Client: How does a binder grip a surface where charged side chains sit beside aromatic rings and strand backbone? My target is a DUF4189 domain-containing protein, and my binder is a nanobody.

Target sequence: MTLLVLLASLYVAPNAWAVGAIAIDDQMGDDEPAYGVAVGEDNKRSAKKAALRYCRQNGGSNCRFIVWFETCGAVAVSKDYYGYGYGRTKAKATADALNMCDSNECNIVSAECE

Starting nanobody: QVQLQESGGGLVQAGGSLRLSCAASGRTFSDYSVGWFRKAPGKEREFVAAINGSGSKTYYADSVKGRFAFSRDNAKNTVYLQMNSLKPEDTAVYYCVADDSGDVKYINERSFLYWGQGTQVTVSS

Modelled complex:
């Protein structure tokens, strides 16, 4: 008798009240920038606090609040540069983050939508 | 929760000067970066100026650089925007904005969570 394990996909439906935020520390010396991205928060303050906390958990000691968003947000990093983006689509958020980071070493490290 | 109150707006002739003030209640400004944005009819909000918590760094939009000067007096919990050589294009509602974790060098309207109600500046020709 074969036990079929069903993996339930966690699907979070869009929420008109959900808010995201991005925080970054670009003062890491030789290390890549630290970052934090929050999604699904109840308001802008909660999103800011969560993003700053995630940035600190990722090793940032001088995390700065960069932006809030209501739909999609993204962050790109390289050793010396970072960028962020937001917009109605992941593609726009991602493109803006990479353009702001402006280096061929930049990679998207997070892209989230509500 | 911090509340921001702008003052000093009004009507002035082109070439004249005004000084805007923004005072905080509920919290001191010394931990806050502070900025000004403005909204003219038919235009999007635009950045005007920002100042860090100590007042050691200020940033200006190109359209106001050399004419506006941003300063802070942390003892009075107040910031000032001195606006000189005013032009009709400076006519707008001016909003004081603040945030205790914002990055004044990567300024956009979504990096400051606390907003005043605005003060009208009208520059007549």
């Amino acid at each position: 008798m074969t036990l079929l394990v069903l993996l339930a996909s966690l699907y979070v439906a869009p929420n008109a009240w959900a808010v995201g935020a991005i925080a970054i520390d670009d003062q890491m010396g030789d290390d890549e920038p630290a970052y934090g991205v929050a999604v699904g928060e109840d308001n802008k303050r909660s999103a800011k606090k969560a993003a700053l906390r995630y940035c600190r958990q990722n090793g940032g000691s001088n995390c700065r609040f960069i932006v809030w968003f209501e739909t999609c947000g993204a962050v790109a990093v390289s050793k010396d540069y970072y960028g962020y983006g937001y917009g109605r689509t992941k593609a726009k958020a991602t493109a803006d983050a990479l353009n702001m980071c402006d280096s061929n070493e930049c990679n998207i490290v997070s892209a989230e939508c509500e | 929760q911090v509340q921001l109150q702008e003052s000093g707006g009004g009507l002035v002739q082109a070439g004249g000067s005004l000084r805007l003030s923004c005072a905080a209640s509920g919290r001191t400004f010394s931990d806050y970066s502070v900025g000004w944005f403005r909204k003219a009819p038919g235009k999007e909000r635009e950045f005007v100026a920002a100042i860090n918590g100590s007042g050691s760094k200020t940033y200006y939009a190109d359209s106001v650089k050399g004419r506006f000067a941003f300063s802070r007096d942390n003892a009075k919990n107040t910031v000032y925007l001195q606006m000189n050589s005013l032009k009709p294009e400076d006519t707008a509602v001016y909003y004081c904005v603040a945030d205790d974790s914002g990055d004044v060098k990567y300024i956009n309207e979504r990096s400051f969570l606390y907003w005043g109600q605005g003060t009208q500046v009208t520059v007549s020709s």

Consultant: It has to match charge, shape and hydrogen bonding together. All structures and binding outcomes here are computed, not measured. Numbering runs sequentially along each chain, without an antibody scheme.

The nanobody uses its CDR3 loop. Its Asp99 and Asp100 form salt bridges with target Lys48, on a helix, and its Leu113 lies between that helix and target Phe65. Binder Tyr106, Asn108 and Arg110 meet the target's aromatic strands. This design is our first reference; each new design is made from the reference and replaces it only by improving on it.

Client: Will L113Y let the binder engage the target more strongly?

Consultant: No, far less strongly, the prediction says. Binder Leu113 nestles among target Lys44, Arg45, Lys48 and Phe65, whereas the tyrosine design has no reliable pose. The larger ring may not fit there.

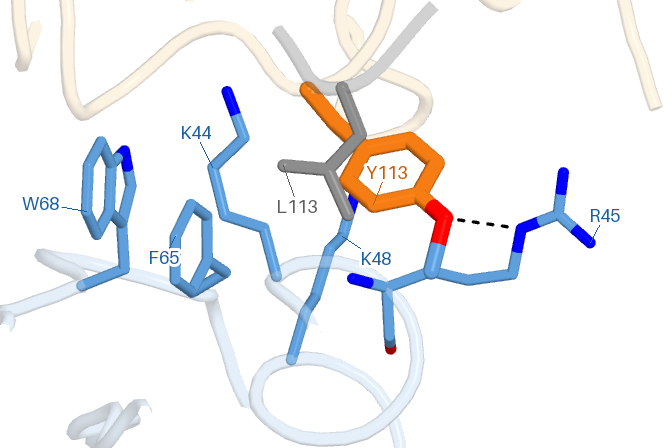
L113Y beside target Lys44, Arg45, Lys48 and Phe65, with the old side chain gray, the new one orange and target residues blue. Dashes in these pictures mark polar contacts in a single prediction; the text counts only contacts that most of the models share.

Client: What is the expected outcome of R110H?

Consultant: Probably improved binding, so this becomes the reference. Histidine gives up arginine's salt bridge to target Glu70 but still rests against target Val67, Trp68 and Tyr86, adding backbone hydrogen bonding with Trp68. Binder Asn108 also gains contact with target Val67 and Tyr86. The compact ring may let the loop settle against the strand.

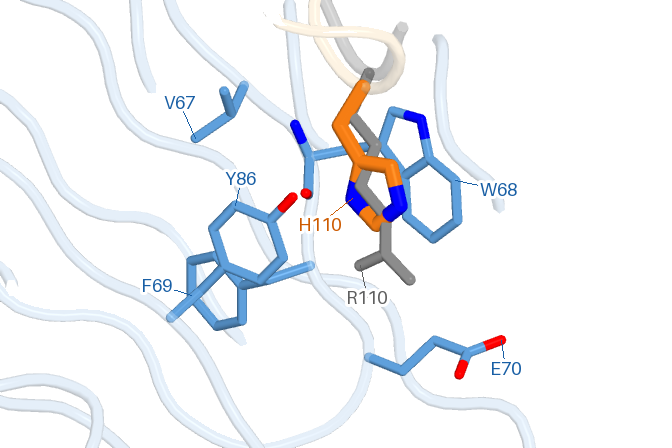
R110H with target Val67, Trp68, Glu70 and Tyr86.

Client: Tell me whether Y106I, L113M and Y114Q together leave binding better or worse.

Consultant: Far worse, as modelled. In the reference, binder Tyr106 leans on target Tyr82, binder Leu113 sits against the helix, and binder Tyr114 only grazes target Arg45. The new design cannot be placed with confidence, and no single substitution can be blamed.

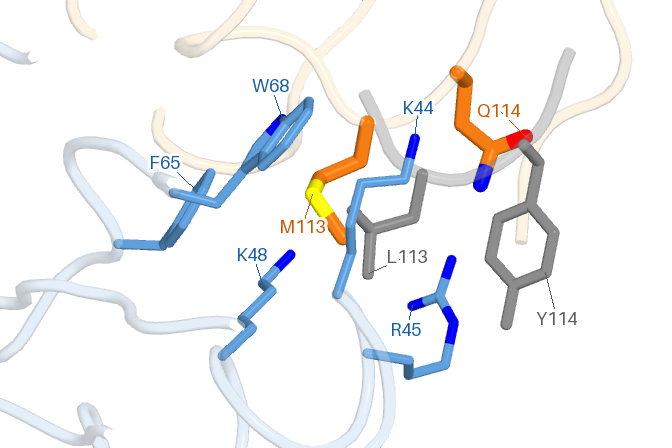
L113M and Y114Q near target Lys44, Arg45, Lys48 and Phe65.

Client: Should I expect S111G to leave binding intact, or change it?

Consultant: Expect a large change for the worse. Binder Ser111 hydrogen-bonds to the backbone of target Ile66, and with glycine no dependable pose emerges. Removing the hydroxyl, loosening the loop, or both could be responsible.

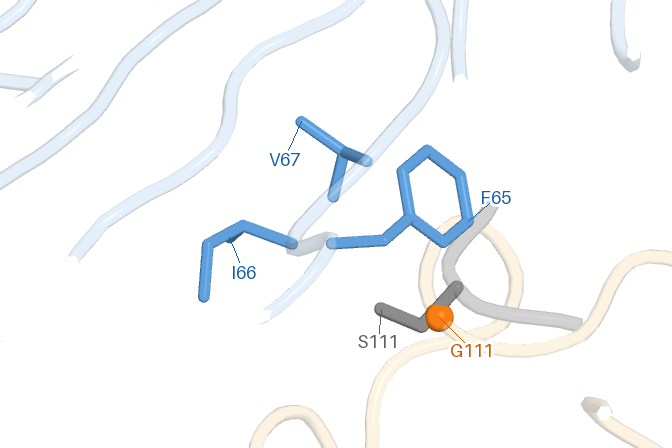
S111G laid onto the reference pose, with target Phe65, Ile66 and Val67.

Client: Will D99T strengthen the hold?

Consultant: No, the predicted hold is much weaker. Binder Asp99 pairs with target Lys48 and touches target Phe65. Neutral threonine cannot make that salt bridge, which may be why the placement becomes uncertain.

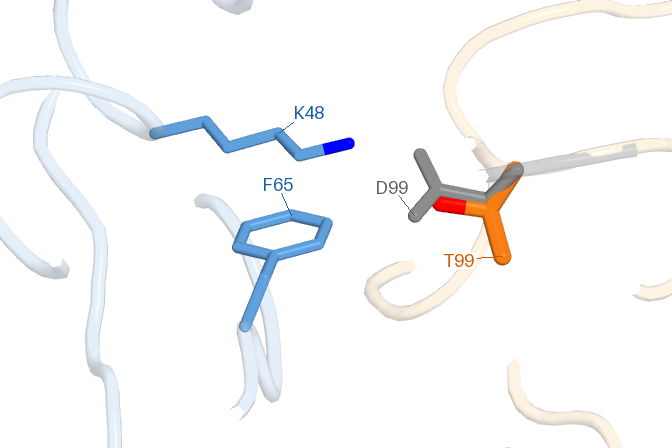
D99T laid onto the reference pose, with target Lys48 and Phe65.

Client: What is the forecast for L113R?

Consultant: Probably greatly diminished binding, with no trustworthy pose. Leucine can rest on the hydrocarbon stems of target Lys44, Arg45 and Lys48, while arginine presumably meets repulsion from their positive tips.

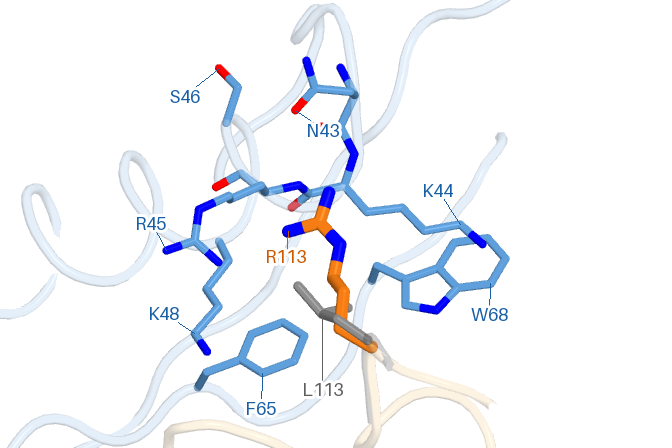
L113R laid onto the reference pose, among target Lys44, Arg45, Lys48 and Phe65.

Client: Is binding better or worse with S101R, S111G and L113G?

Consultant: Much worse in the prediction, and the pose is unresolved. Binder Ser101 only brushes target Lys48 and Phe65, but arginine brings like charge near that lysine. The glycines remove the serine beside target Ile66 and the leucine against the helix. S111G is already damaging alone, so the others' shares are unknown.

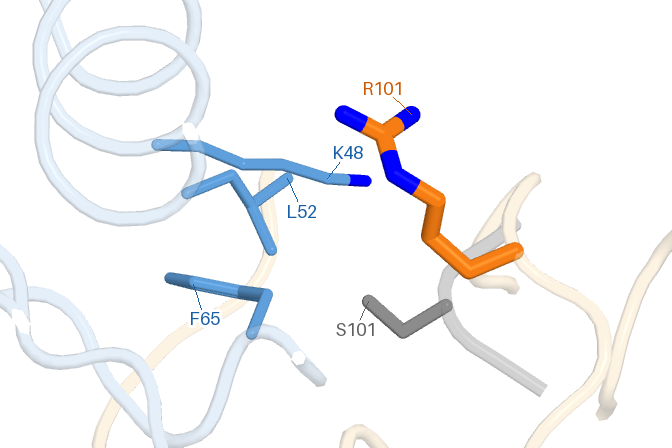
S101R laid onto the reference pose, with target Lys48, Leu52 and Phe65.

Client: Would S101V, N108W and S111I preserve binding or change it?

Consultant: Change it, much for the worse, by the computation. Binder Asn108 and Ser111 hydrogen-bond to target Tyr86 and the Ile66 backbone, respectively. Bulkier, greasier replacements might break those bonds or crowd the strand, though there is no firm pose to confirm it.

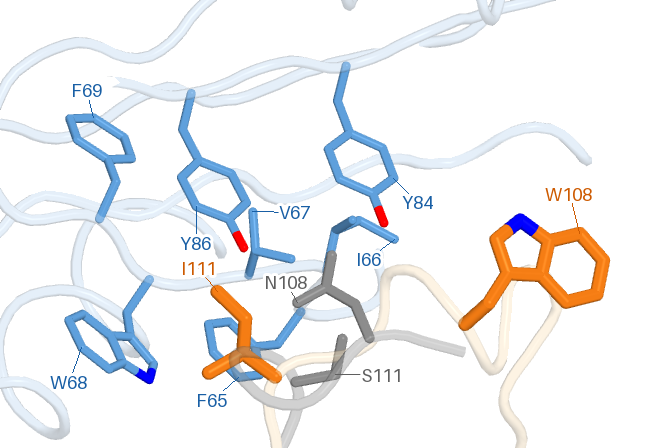
S111I and N108W laid onto the reference pose, with target Ile66, Val67 and Tyr86.

Client: Will D103P, K105T and L113T make the binder engage more strongly?

Consultant: No, it is expected to engage far less strongly, without a settled pose. The salt bridges from binder Asp103 to target Arg64 and from binder Lys105 to target Asp26 become impossible, and the leucine shrinks to a polar residue. Proline may also distort the loop; these effects cannot be separated.

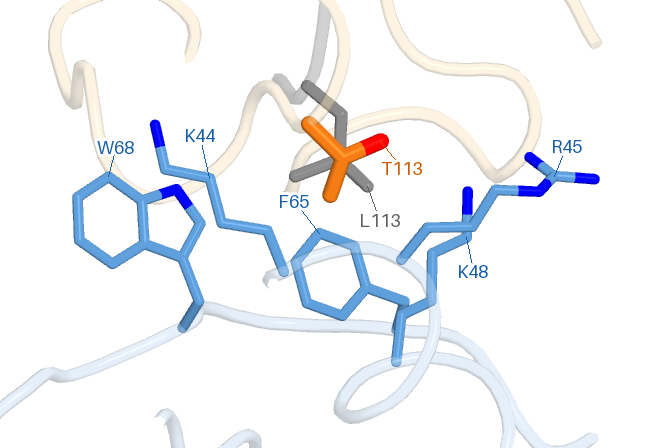
L113T with target Lys44, Arg45, Lys48 and Phe65.

Client: What outcome is expected from S101Q?

Consultant: Probably unchanged binding. Where serine makes only glancing contact, glutamine lies against target Arg64 and Phe65 and hydrogen-bonds to the latter's backbone. The added contacts bring no clear gain, so the reference still carries R110H alone.

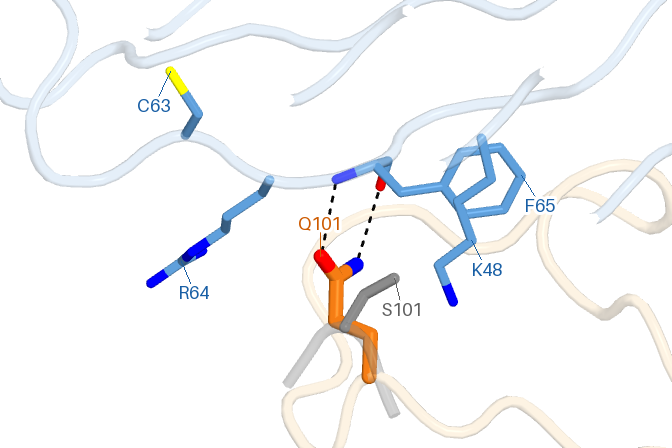
S101Q with target Lys48, Arg64 and Phe65.

Client: Do S101N, Y106F and Y114E leave binding better or worse than the reference?

Consultant: Better, as predicted, and all three carry forward into the new reference. Binder Asn101 reaches target Leu52 and hydrogen-bonds with the backbone of target Phe65. Binder Phe106, lacking tyrosine's hydroxyl, extends its packing from target Tyr82 to Tyr84 and Met100, and its backbone bonds to Tyr84.

Binder Glu114 turns a faint contact with target Arg45 into a salt bridge, and binder Gln1, in the framework, gains a hydrogen bond to that arginine. Each substitution looks chemically suitable, but none can take the credit alone.

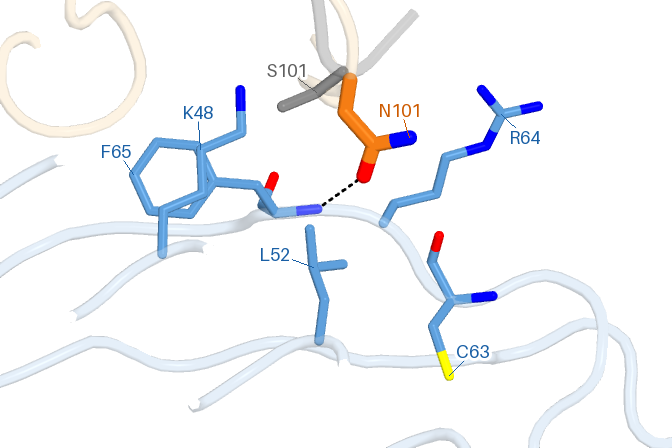
S101N with target Leu52, Arg64 and Phe65.

Client: Should N108H leave binding intact?

Consultant: No, it is predicted to worsen sharply. Binder Asn108 touches target Val67 and hydrogen-bonds to target Tyr86; histidine leaves both for target Tyr84. Binder Lys105 also loses its salt bridge, and binder Asn101 some of its contacts, suggesting that the ring shifts the loop.

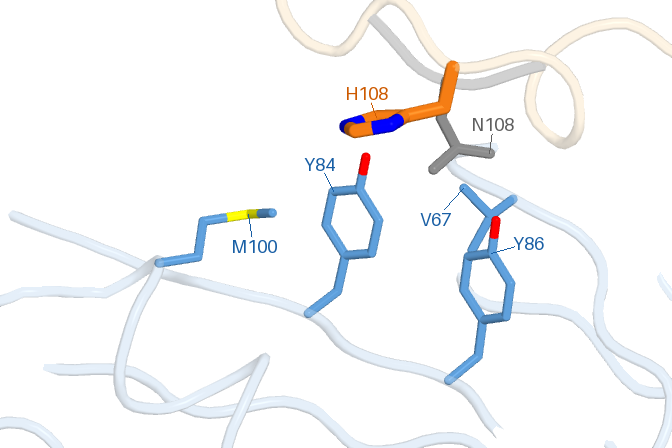
N108H with target Val67, Tyr84 and Tyr86.

Client: Will N101I give a stronger grip?

Consultant: No, a far weaker one, as modelled. Isoleucine touches target Phe65 but loses asparagine's hydrogen bonds to it and the contact with target Leu52. Packing on target Arg64, Val67 and Trp68 also diminishes elsewhere. I infer that the strand backbone here prefers a polar partner to a branched hydrocarbon.

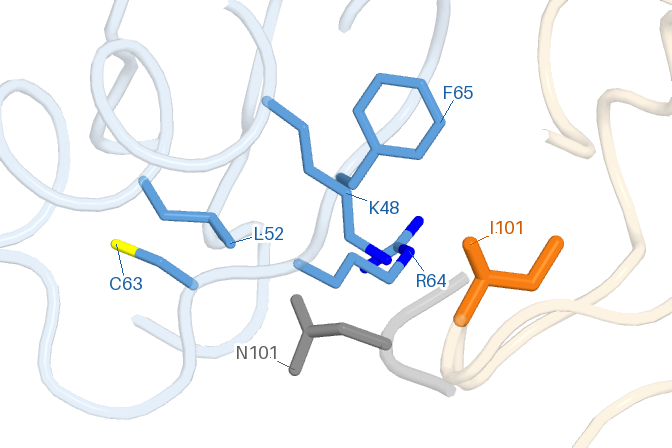
N101I with target Leu52, Arg64 and Phe65.

Client: What should I expect from N101D, S111R and E114Q?

Consultant: Expect greatly diminished binding, with no convincing pose. Glutamine cannot keep the salt bridge to target Arg45, arginine may crowd target Ile66, and aspartate lacks asparagine's side-chain donor for the target's Phe65 backbone. Any of these could contribute.

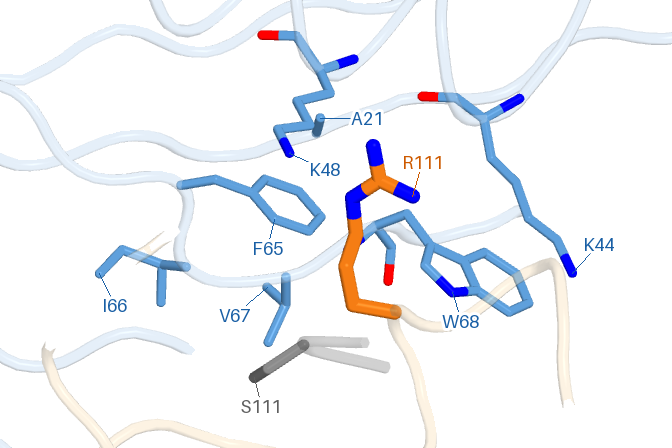
S111R laid onto the reference pose, with target Phe65, Ile66, Val67 and Trp68.

Client: Is D100E better or worse for binding?

Consultant: Far worse, by prediction. Both acids form a salt bridge with target Lys48, so that contact does not explain it. Binder Asn101 and Asp103 lose contacts while binder Asn108 gains one with target Tyr84, hinting that the longer side chain displaces the loop.

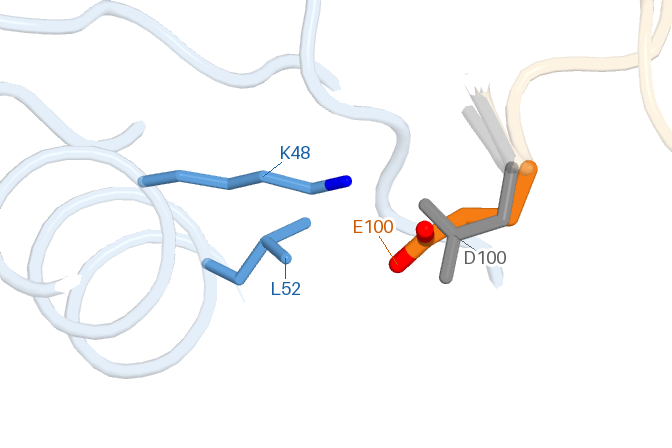
D100E with target Lys48 and Leu52, the old binder laid onto the new pose.

Client: Does E114R leave binding as it is, or change it?

Consultant: It changes the computed binding greatly for the worse, and leaves the pose in doubt. Binder Glu114 pairs with target Arg45, so reversing its charge plausibly turns attraction into repulsion.

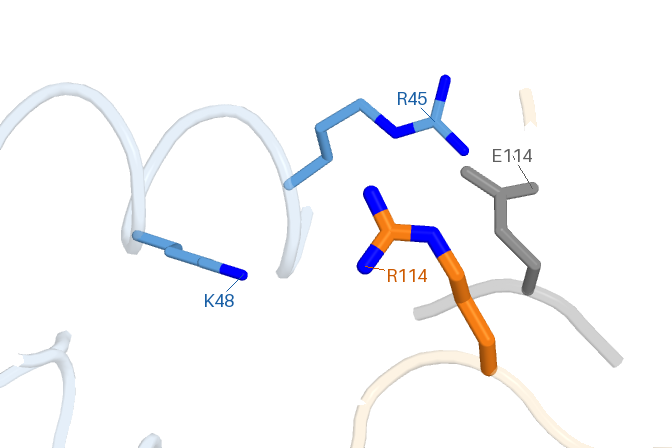
E114R with target Arg45 and Lys48.

Client: Will D100E, G102V and N108Y tighten the interaction?

Consultant: No, it is predicted to be much weaker, with no secure placement. D100E is harmful alone. Binder Gly102 hardly meets target Phe65, but valine could restrict the backbone, and tyrosine may be too large for asparagine's place by target Val67 and Tyr86.

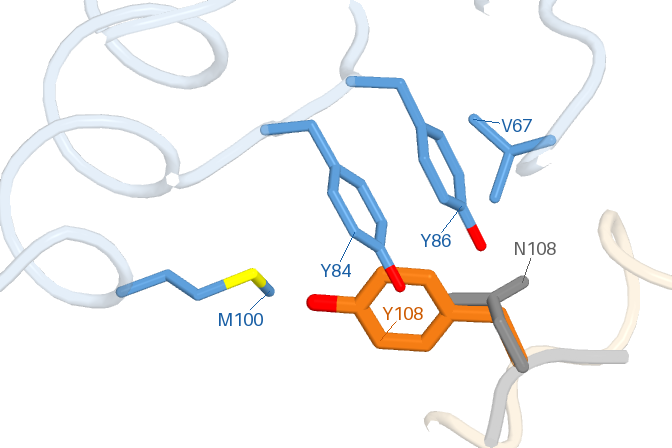
N108Y with target Val67, Tyr84 and Tyr86.

Client: What is the predicted outcome of D99E, F106W and N108V?

Consultant: Probably much poorer binding. Binder Glu99 keeps aspartate's contacts, but binder Trp106 retains only target Tyr82, losing Tyr84 and Met100. Binder Val108 makes no lasting contact, and the salt bridge to target Asp26 disappears. The damage seems to centre on the aromatic patch, though no substitution is isolated.

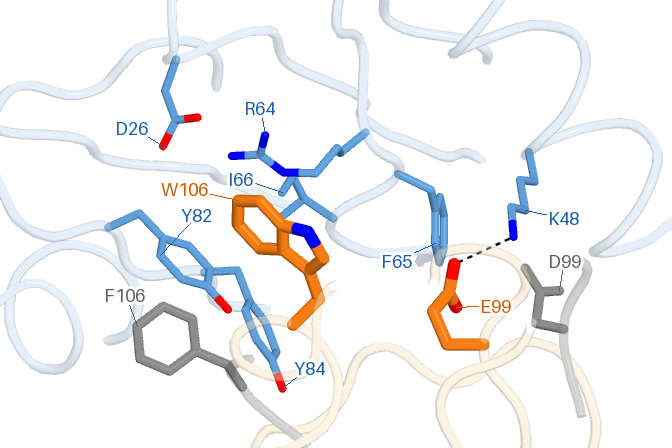
F106W and D99E with target Lys48, Phe65, Tyr82 and Tyr84.

Client: Tell me whether N101Q leaves binding better or worse.

Consultant: Neither; predicted binding looks about equal, so the reference stays. Glutamine trades packing on target Leu52 for Lys48 and Phe65, while binder Phe106 trades target Met100 for Ile66. The backbone-to-backbone bond with target Phe65 goes, but glutamine still hydrogen-bonds to that backbone, which may suffice.

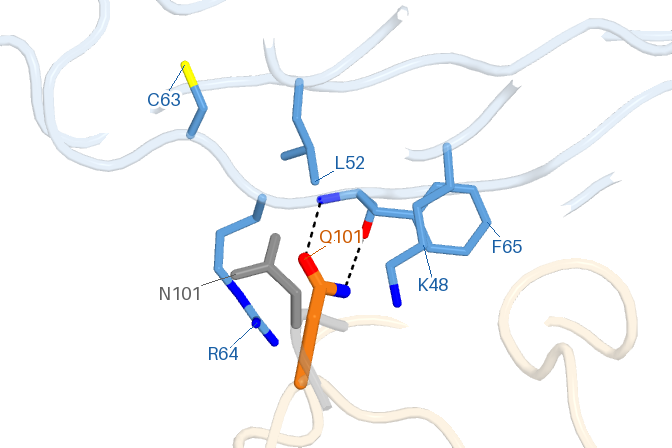
N101Q with target Lys48, Leu52 and Phe65.

Client: Which design comes out best overall?

Consultant: The one carrying S101N, Y106F, R110H and Y114E. It is predicted to bind far better than the start, with a confidently modelled interface.

Final design: QVQLQESGGGLVQAGGSLRLSCAASGRTFSDYSVGWFRKAPGKEREFVAAINGSGSKTYYADSVKGRFAFSRDNAKNTVYLQMNSLKPEDTAVYYCVADDNGDVKFINEHSFLEWGQGTQVTVSS

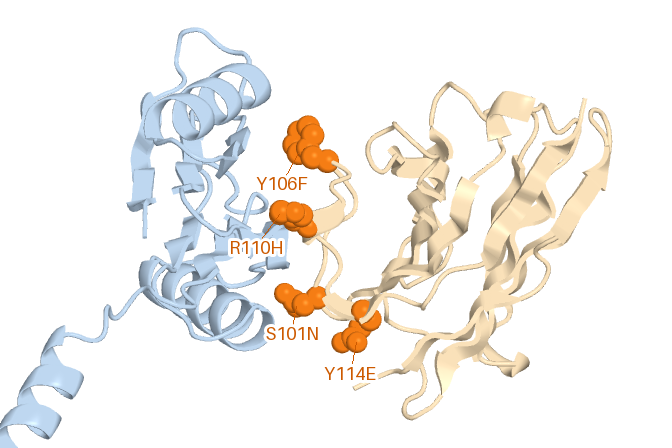
The final complex, with the target pale blue, the binder pale orange and the side chains changed by S101N, Y106F, R110H and Y114E as orange spheres.

Client: So what does this target want from a binder?

Consultant: The predictions favor acids facing the basic helix: binder Asp99 and Asp100 at target Lys48, and binder Glu114 at target Arg45, with binder Leu113 packed alongside. Along the target strand from Phe65 to Trp68, they favor hydrogen-bonding partners: asparagine or glutamine at binder position 101, serine at 111 and histidine at 110, the only substitution that improves a design alone. Over the target's tyrosines, they favor binder Phe106 and Asn108, with binder Lys105 nearby pairing with target Asp26.

They argue against positive charge at binder positions 113 and 114, replacing the leucine at 113 or the serine at 111, rings at 108, and isoleucine at 101. Length appears to matter as well as charge, since even glutamate at binder position 100 keeps its salt bridge yet fares far worse.